# Tuning a nanobody against an archaeal arsenate reductase

An aspartate sits in a loop of our target, a glutaredoxin-type arsenate reductase from Archaea. It stands out as a negative charge at a site rich in leucine, isoleucine and valine. The binder was a 117-residue nanobody, edited one position at a time, with each variant compared against the best design so far, which I call the template. All the structures and binding outcomes here were computed, and none was measured.

Target sequence: MSLVAFVTGGIAILIRLYHNPKCSKSRSAHKILIDKAVDFEDYRYLENGIHPDDLDILSGLNGIIRTNDLENNQNIDSSDFAQVKIVLSNNPNVLQRPVLVVGREAVICRPPEKILTLLP

Starting nanobody: EVQLVESGGGLVQPGRSLTLSCAASGSSLRFRGMGWYRQAPGKQRELVAAILVRLTDYADSVKGRFTISRDNAKNSIYLQMNSLRPEDTALYYCARYAGFSSKLLYWGQGTQVTVSS

In silico complex, binder last:
Amino acid sequence: MSLVAFVTGGIAILIRLYHNPKCSKSRSAHKILIDKAVDFEDYRYLENGIHPDDLDILSGLNGIIRTNDLENNQNIDSSDFAQVKIVLSNNPNVLQRPVLVVGREAVICRPPEKILTLLP
Amino acid sequence: EVQLVESGGGLVQPGRSLTLSCAASGSSLRFRGMGWYRQAPGKQRELVAAILVRLTDYADSVKGRFTISRDNAKNSIYLQMNSLRPEDTALYYCARYAGFSSKLLYWGQGTQVTVSS
């Protein structure tokens, strides 16, 4: 029988990997976390969308939109936080991956070794 | 098997400081979620402080007075408790999360902290 403990203070301390198993760079980042035995959430954003707690953090990252996956008639100012936020909310497929979220910080793990910048 | 051993508790006067230690054996703590909990008589066990890598969080009642830290070389975590108050009197437990999705905890035996004149 599992026991559940709740973290006090609102925003839980956590590590979340935005993972697409079909992406080689995402698999490489995932393997780094597994090999180091890191406590992390394997977050399948294509199935679950962008986690609500992370939307603001991710929308502020440079390069977070995969522009090649936008439809031809979409014009988006990728420097406009509000437009990025709307696009990520409605079309999580355009999220650049993998992304590691550590608390209130995030990094696009391209190359995958950038995951280590948040895991000193 | 993971084992957690707390130490450093004792009787101390209000306003003084105390450092609790938790040594782990059986596995590394470096990338694991760890916490300090406390249980006062007649109360439920409550989270006091948590650490994961460099992330920390605290119960509101101890913010600014308590500091959690980790020493990876000693495979240990610590709780520095400053400006102690009688309401900090409790049995303090070190805890390790068993895995992110399970939210199960491995517990130590606890160390008593008593703040009294």
């Amino acid at each position: 029988m599992s026991l559940v403990a709740f973290v006090t203070g609102g925003i839980a301390i956590l590590i979340r990997l935005y993972h697409n198993p079909k992406c080689s760079k995402s698999r490489s980042a995932h393997k780094i976390l597994i090999d180091k035995a890191v406590d992390f959430e394997d977050y399948r954003y294509l199935e679950n969308g962008i986690h609500p707690d992370d939307l603001d953090i991710l929308s502020g990252l440079n390069g977070i939109i995969r522009t090649n996956d936008l439809e031809n008639n979409q014009n988006i100012d990728s420097s406009d936080f509000a437009q990025v936020k709307i696009v990520l909310s409605n079309n999580p497929n355009v999220l650049q991956r993998p992304v590691l979220v550590v608390g209130r910080e995030a990094v696009i793990c391209r190359p995958p070794e950038k995951i280590l910048t948040l895991l000193p | 098997e993971v084992q957690l051993v707390e130490s450093g508790g004792g009787l101390v006067q209000p306003g003084r400081s105390l450092t609790l230690s938790c040594a782990a054996s059986g596995s590394s703590l470096r990338f694991r979620g760890m916490g300090w909990y406390r249980q006062a008589p007649g109360k439920q066990r409550e989270l006091v402080a948590a650490i994961l890598v460099r992330l920390t969080d605290y119960a509101d009642s101890v913010k600014g007075r308590f500091t959690i830290s980790r020493d990876n070389a000693k495979n240990s975590i610590y709780l520095q408790m400053n400006s102690l108050r009688p309401e900090d009197t409790a049995l303090y437990y070190c805890a390790r999360y068993a895995g992110f999705s399970s939210k199960l905890l491995y517990w130590g035996q606890g160390t008593q902290v008593t703040v009294s004149s």

Residues are numbered sequentially along each chain, without an antibody numbering scheme. In the starting model, the nanobody's first binding loop, CDR1, lay against that aspartate, the target's Asp39. CDR2 covered the target's Ile13 to Ile15 and reached toward its C-terminus, while CDR3 met its N-terminal residues, Phe40 and Glu41.

## 1. Arg54→Trp

Basically, Arg54→Trp pushed predicted binding sharply downward. In the template, this CDR2 arginine formed a salt bridge with the target's Glu105, hydrogen-bonded to the backbone of Leu118, and rested against Leu118 and Pro120.

The tryptophan variant could not be placed reliably on the target. A rigid, neutral ring cannot replace a charge pair, so the missing salt bridge is a plausible cause, though the added bulk may also have mattered. Arg54 stayed.

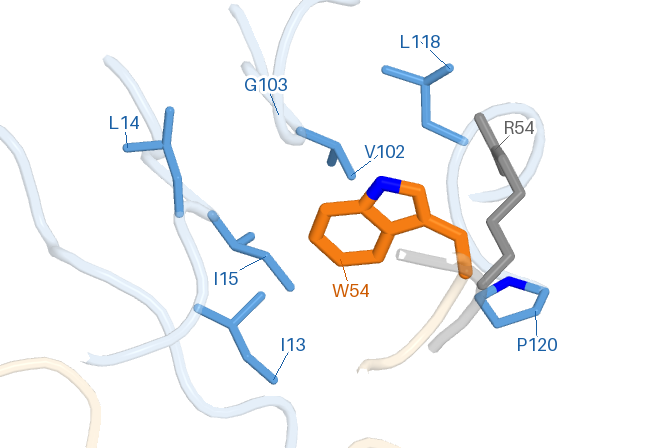
Arg54→Trp, with the old side chain in gray, the new one in orange, and target residues including Val102, Leu118 and Pro120 in blue. Here and below, any dashes link polar atoms that lie close in one sampled model; the text follows the consensus of the predictions, so the two can differ.

## 2. Leu104→Pro

Think of Leu104→Pro as a major downgrade to modelled binding. The CDR3 leucine had leaned on the target's Ser2 and Leu3, and with proline there, no trustworthy arrangement of the complex emerged. Proline has less reach, lacks a backbone NH and restricts how the chain bends, so it may have both removed the contact and distorted the loop. The edit was dropped.

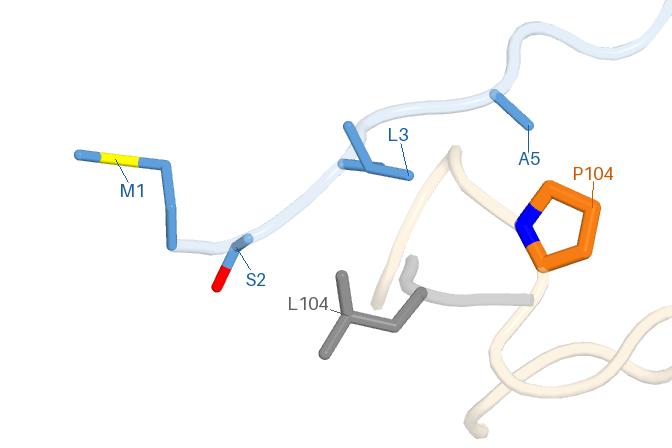
Leu104→Pro, with the variant laid onto the template's pose near the target's Met1, Ser2, Leu3 and Ala5.

## 3. Phe31→Tyr

Versus the template, Phe31→Tyr was predicted to bind better. The CDR1 phenylalanine had nestled against the target's Lys36, Val38 and Leu119, while its backbone hydrogen-bonded to the backbone of Asp39.

Tyrosine kept all of that and added hydrogen bonds to the backbone of the target's Leu119 and Pro120. It is the same ring with a hydroxyl at the tip, which seems to suit a greasy surface with polar backbone groups at its edge. This variant became the template.

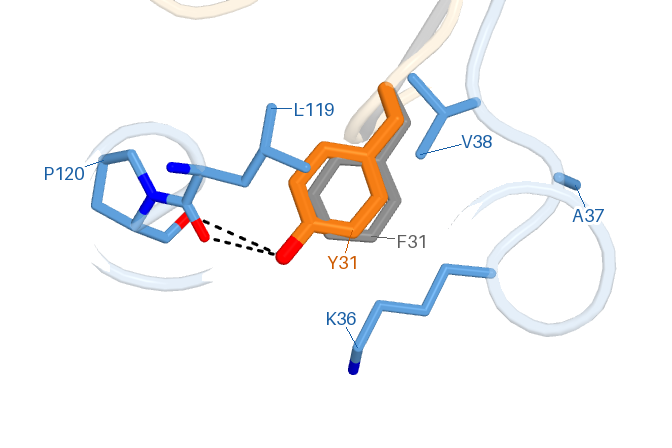
Phe31→Tyr among the target's Lys36, Ala37, Val38, Leu119 and Pro120.

## 4. Gly99→Lys

According to the prediction, the Gly99→Lys variant bound the target worse than the template. The CDR3 glycine had only grazed the target's Asp39. Lysine lay against that residue but formed no salt bridge, despite the opposite charges.

The nanobody also shifted. Its Ala50 gained contact with the target's Val7, and its Leu52 and Val53 with Val102. However, its Tyr31 and Gly33 lost their backbone hydrogen bonds to Asp39, and its Leu47 came away from the target's Phe6. The new packing apparently did not repay the disturbance to CDR1, and Gly99 was kept.

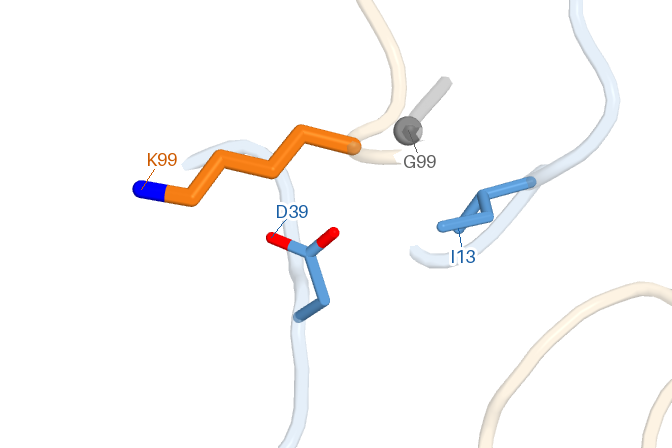
Gly99→Lys, with the old binder laid onto the new pose beside the target's Ile13 and Asp39.

## 5. Thr56→Gly

Once Thr56→Gly was made, the computed interaction with the target was badly undermined. This CDR2 threonine had merely brushed the target's Ile13, yet the glycine variant had no dependable binding position. So faint a contact does not explain the result. Glycine may have made the loop too flexible to hold its neighbours in place. The template was unchanged.

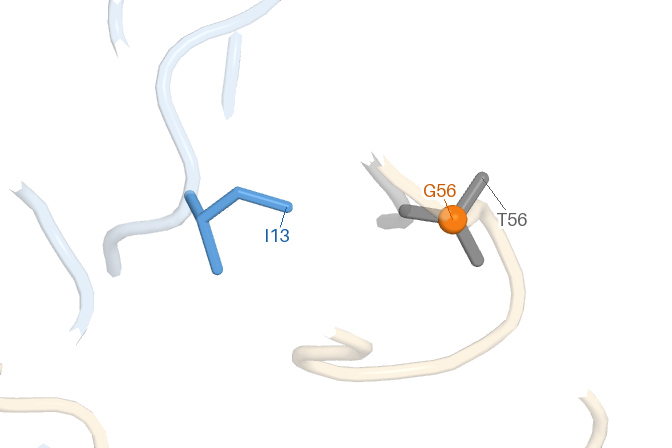
Thr56→Gly, with the variant laid onto the template's pose next to the target's Ile13.

## 6. Arg30→Gly

The way I see it, Arg30→Gly was a heavy loss for predicted binding. The CDR1 arginine had hydrogen-bonded to the backbone of Pro120, the target's last residue. With glycine, the nanobody's placement became uncertain. The edit removed a long hydrogen-bond donor and freed the backbone right beside the binder's Tyr31, and either effect could have contributed. Arg30 remained.

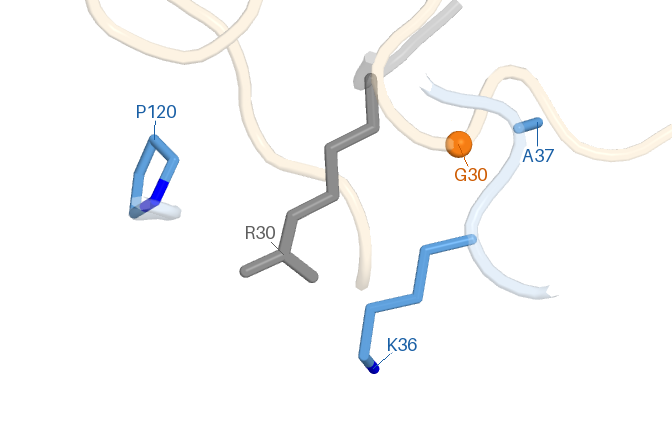
Arg30→Gly near the target's Lys36, Ala37 and Pro120.

## 7. Arg32→His

Basically, Arg32→His sent modelled binding a long way down. The CDR1 arginine had lain against the target's Asp39, formed a salt bridge with it, and hydrogen-bonded to the backbone of Ala37.

The histidine variant gave no convincing complex. Histidine is shorter and mostly uncharged at neutral pH, which probably made it a poor partner for the aspartate. The edit was not carried forward.

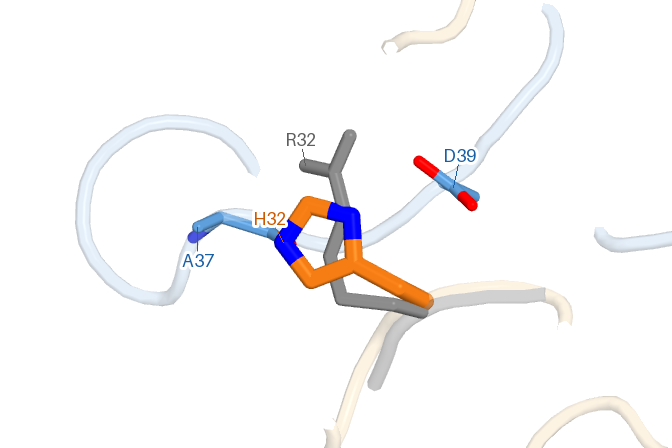
Arg32→His, with the variant laid onto the template's pose by the target's Ala37 and Asp39.

## 8. Thr56→Ile

Think of Thr56→Ile as a neutral edit for predicted binding. Like threonine, isoleucine only skimmed the target's Ile13. Nearby, the binder's Arg54 lost its hydrogen bond to the backbone of the target's Leu118, at no clear overall cost.

Threonine and isoleucine both branch close to the backbone and limit its motion. Set beside the glycine result, this suggests that position 56 helped shape CDR2 and did not need its hydroxyl. The template kept threonine.

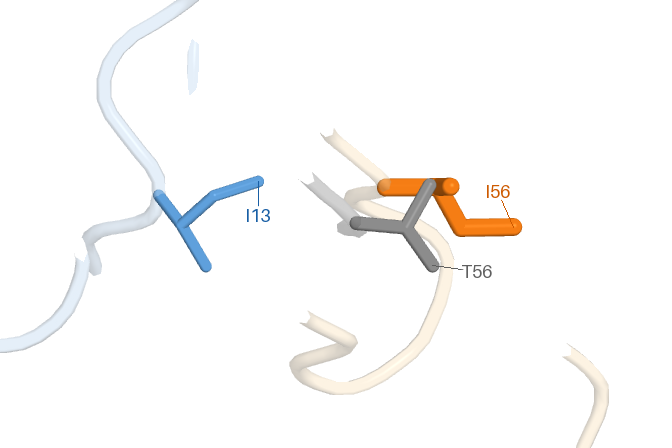
Thr56→Ile beside the target's Ile13.

## 9. Gly33→Leu

Compared with the template, Gly33→Leu bound better in the prediction. Both residues hydrogen-bonded to the target's Asp39 through their backbone, so that link from CDR1 survived. The new contacts appeared elsewhere, with the binder's Arg32 settling against the target's Ala37 and its Phe100 against Asp39.

The benefit may therefore have been indirect, as leucine could steady the end of the loop and support the side chains around it. This variant, carrying Tyr31 and Leu33, became the template.

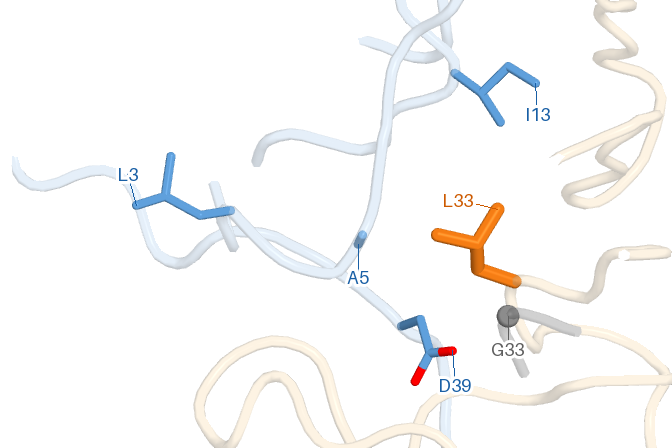
Gly33→Leu with the target's Leu3, Ala5, Ile13 and Asp39.

## 10. Tyr97→Arg

According to the prediction, the Tyr97→Arg variant bound the target better than the template. At the base of CDR3, tyrosine had made glancing contact with the target's Phe6 and Asp39. Arginine was just as lightly engaged, with the helical residues Leu3, Phe6 and Val7.

The target's Ile13 changed partners, gaining the binder's Leu33 and losing its Asp57. Arg97 formed no salt bridge with the target, and its own contacts do not explain the gain. Perhaps a flexible chain in place of a ring let its neighbours fit better. Arg97 joined the template.

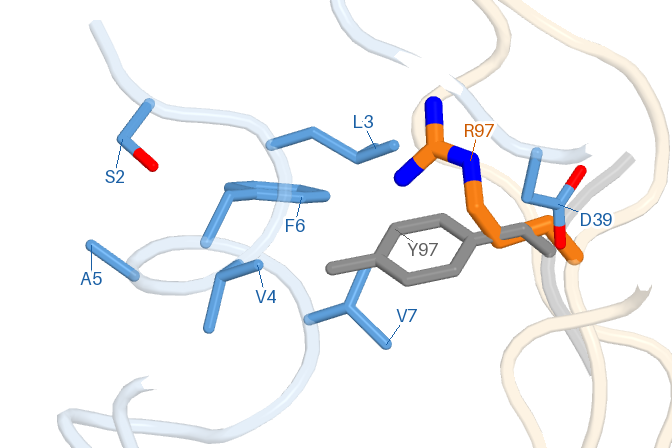
Tyr97→Arg near target residues including Leu3, Phe6, Val7 and Asp39.

## 11. Phe100→His

Once Phe100→His was made, the modelled interaction stayed about as strong as in the template. The CDR3 phenylalanine had rested on the target's Phe40 and Glu41. Histidine sat against Asp39 and Phe40 and hydrogen-bonded to the Phe40 backbone.

The binder's Asp57 also regained the target's Ile13, and its Arg97 reached Asp39. These additions may simply have offset the loss of a larger, greasier ring. Phe100 stayed.

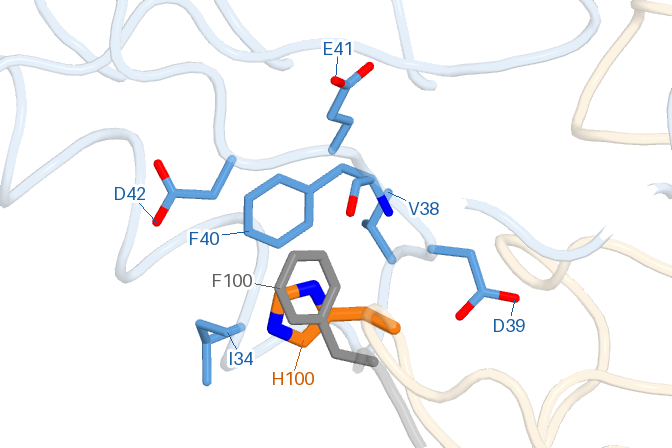
Phe100→His alongside target residues including Asp39, Phe40 and Glu41.

## 12. Leu55→Phe

As I read it, Leu55→Phe was a large loss for computed binding. The CDR2 leucine had fitted against the target's Ile13, Val102 and Gly103. Phenylalanine touched the same residues, but the nanobody moved: its Leu47 met the target's Val7, and its Leu33 no longer pressed against Asp39.

Both side chains are hydrophobic, so shape is the likelier problem. The broad, flat ring may have fitted only by displacing the rest of the interface. The template kept Leu55.

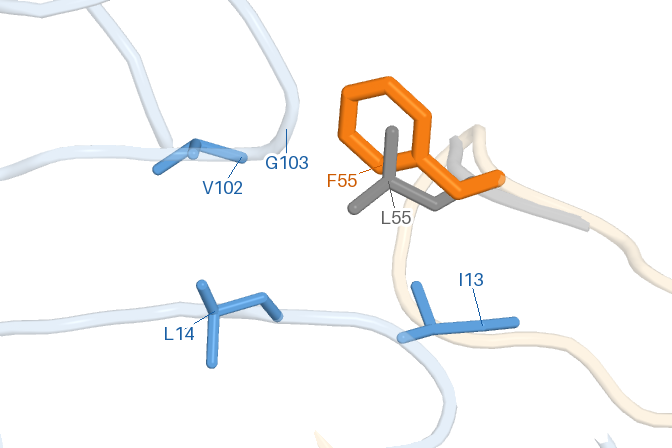
Leu55→Phe with the target's Ile13, Leu14, Val102 and Gly103.

## 13. Arg30→Met

Basically, Arg30→Met pushed predicted binding downward. Methionine cannot donate arginine's hydrogen bond to the backbone of the target's Pro120, and it made only marginal contact there. The binder's Tyr31 also lost its hydrogen bond to the backbone of the target's Leu119.

Glycine had cost more, albeit on an earlier template. Together, the variants suggest that a long side chain did part of the job and arginine's charged, hydrogen-bonding tip did the rest. Arg30 was retained.

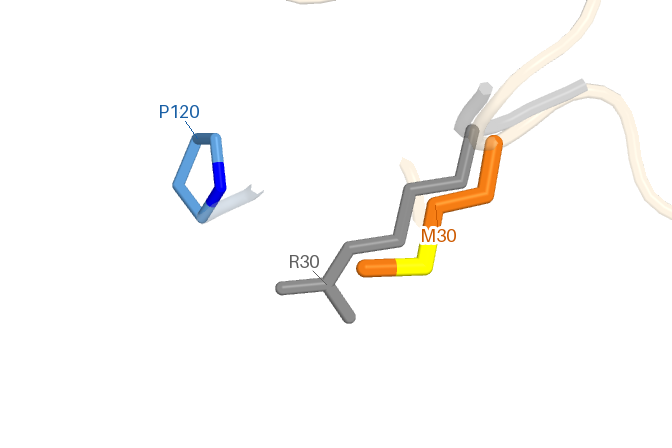
Arg30→Met next to the target's Pro120.

## 14. Phe100→Leu

Think of Phe100→Leu as roughly neutral for modelled binding. Leucine lay against the target's Asp39 and Phe40, where phenylalanine had met Phe40 and Glu41. Every side chain tried here reached Phe40 and fared similarly, so moderate bulk seemed sufficient, with or without a ring. The template did not change.

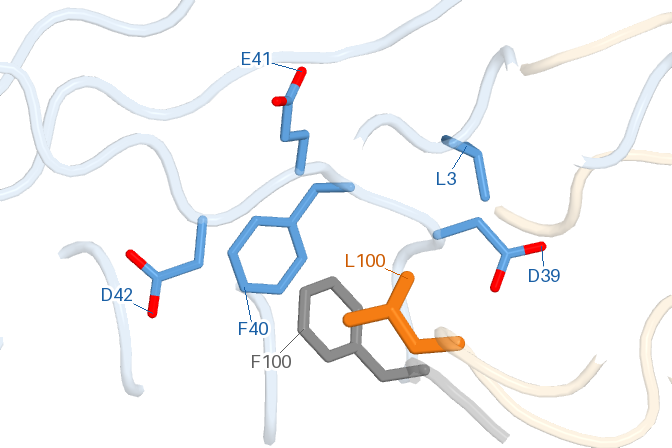
Phe100→Leu near target residues including Leu3, Asp39, Phe40 and Glu41.

## 15. Leu105→Ile

Versus the template, Leu105→Ile was predicted to bind about equally well. This CDR3 leucine had no consistent contact with the target, and isoleucine only just reached the target's Leu3. The binder's Leu33 lost its packing against Asp39 without an evident penalty. Such a result fits a swap between similar side chains at the fringe of an interface, and Leu105 stayed.

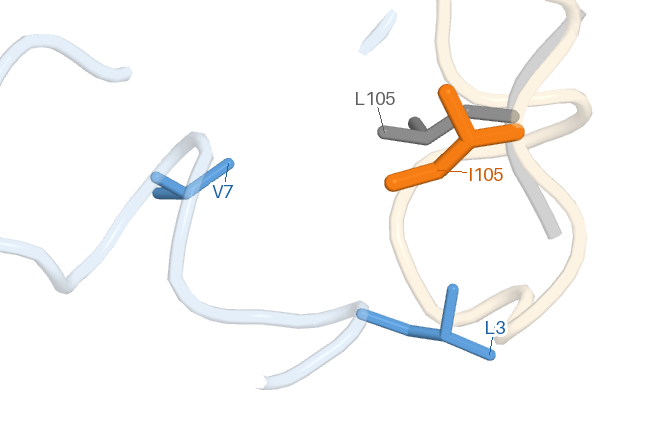
Leu105→Ile with the target's Leu3 and Val7.

## 16. Arg32→Lys

According to the prediction, the Arg32→Lys variant bound much as the template did. Lysine preserved the salt bridge to the target's Asp39, along with the contact with Ala37 and the hydrogen bond to its backbone. Binder positions 32 and 33 both lost their packing against Asp39, while Val53 gained contact with the target's Ile15.

Given how histidine fared, the requirement here appeared to be a positive charge on a long, flexible side chain. The template kept Arg32.

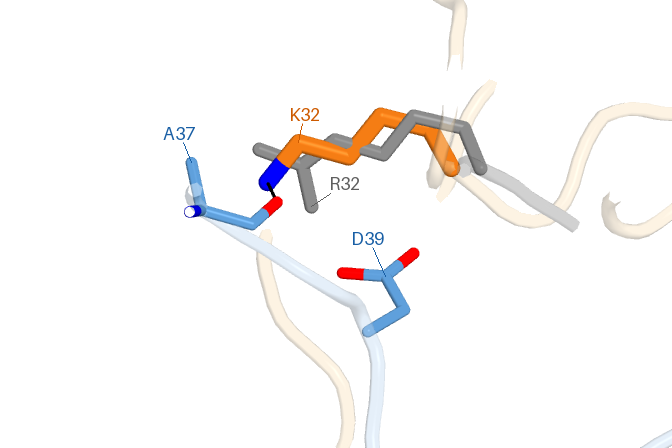
Arg32→Lys beside the target's Ala37 and Asp39.

## What this target wants from a binder

The best design overall was variant 10, combining Phe31→Tyr, Gly33→Leu and Tyr97→Arg. It was predicted to bind far better than the start, although its modelled interface carried only moderate confidence.

Final nanobody: EVQLVESGGGLVQPGRSLTLSCAASGSSLRYRLMGWYRQAPGKQRELVAAILVRLTDYADSVKGRFTISRDNAKNSIYLQMNSLRPEDTALYYCARRAGFSSKLLYWGQGTQVTVSS

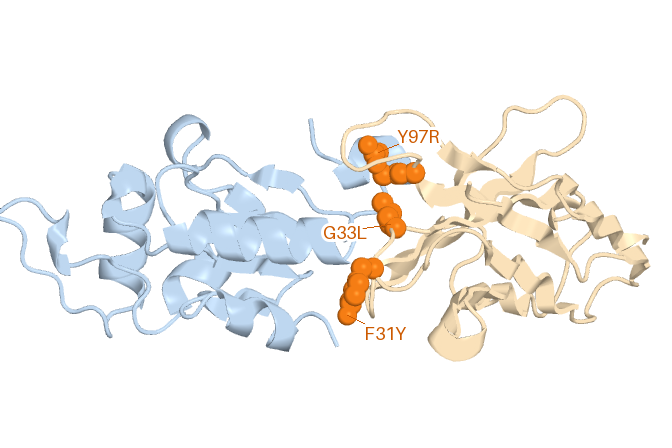
The whole final complex, with the target in pale blue, the binder in pale orange, and the side chains that differ from the start as orange spheres.

The predictions favored a CDR1 that linked the target's Asp39 loop to its C-terminus. That meant arginine at binder position 30, tyrosine at 31 to combine packing with hydrogen bonds, arginine or lysine at 32 to pair with Asp39, and leucine over glycine at 33.

In CDR2, they favored Arg54 opposite the target's Glu105, a leucine-sized residue at 55 against Ile13 and Val102, and threonine or isoleucine at 56. The binder's Leu52 covered the target's Ile13 to Ile15 but was never varied. In CDR3, arginine was preferred to tyrosine at 97 and leucine to proline at 104, while positions 100 and 105 tolerated the alternatives tried.

The changes to avoid, on these predictions, were those that removed the positive side chains at 30, 32 or 54, put glycine at 56 or proline at 104, or added bulk that shifted the nanobody, as phenylalanine at 55 and lysine at 99 did.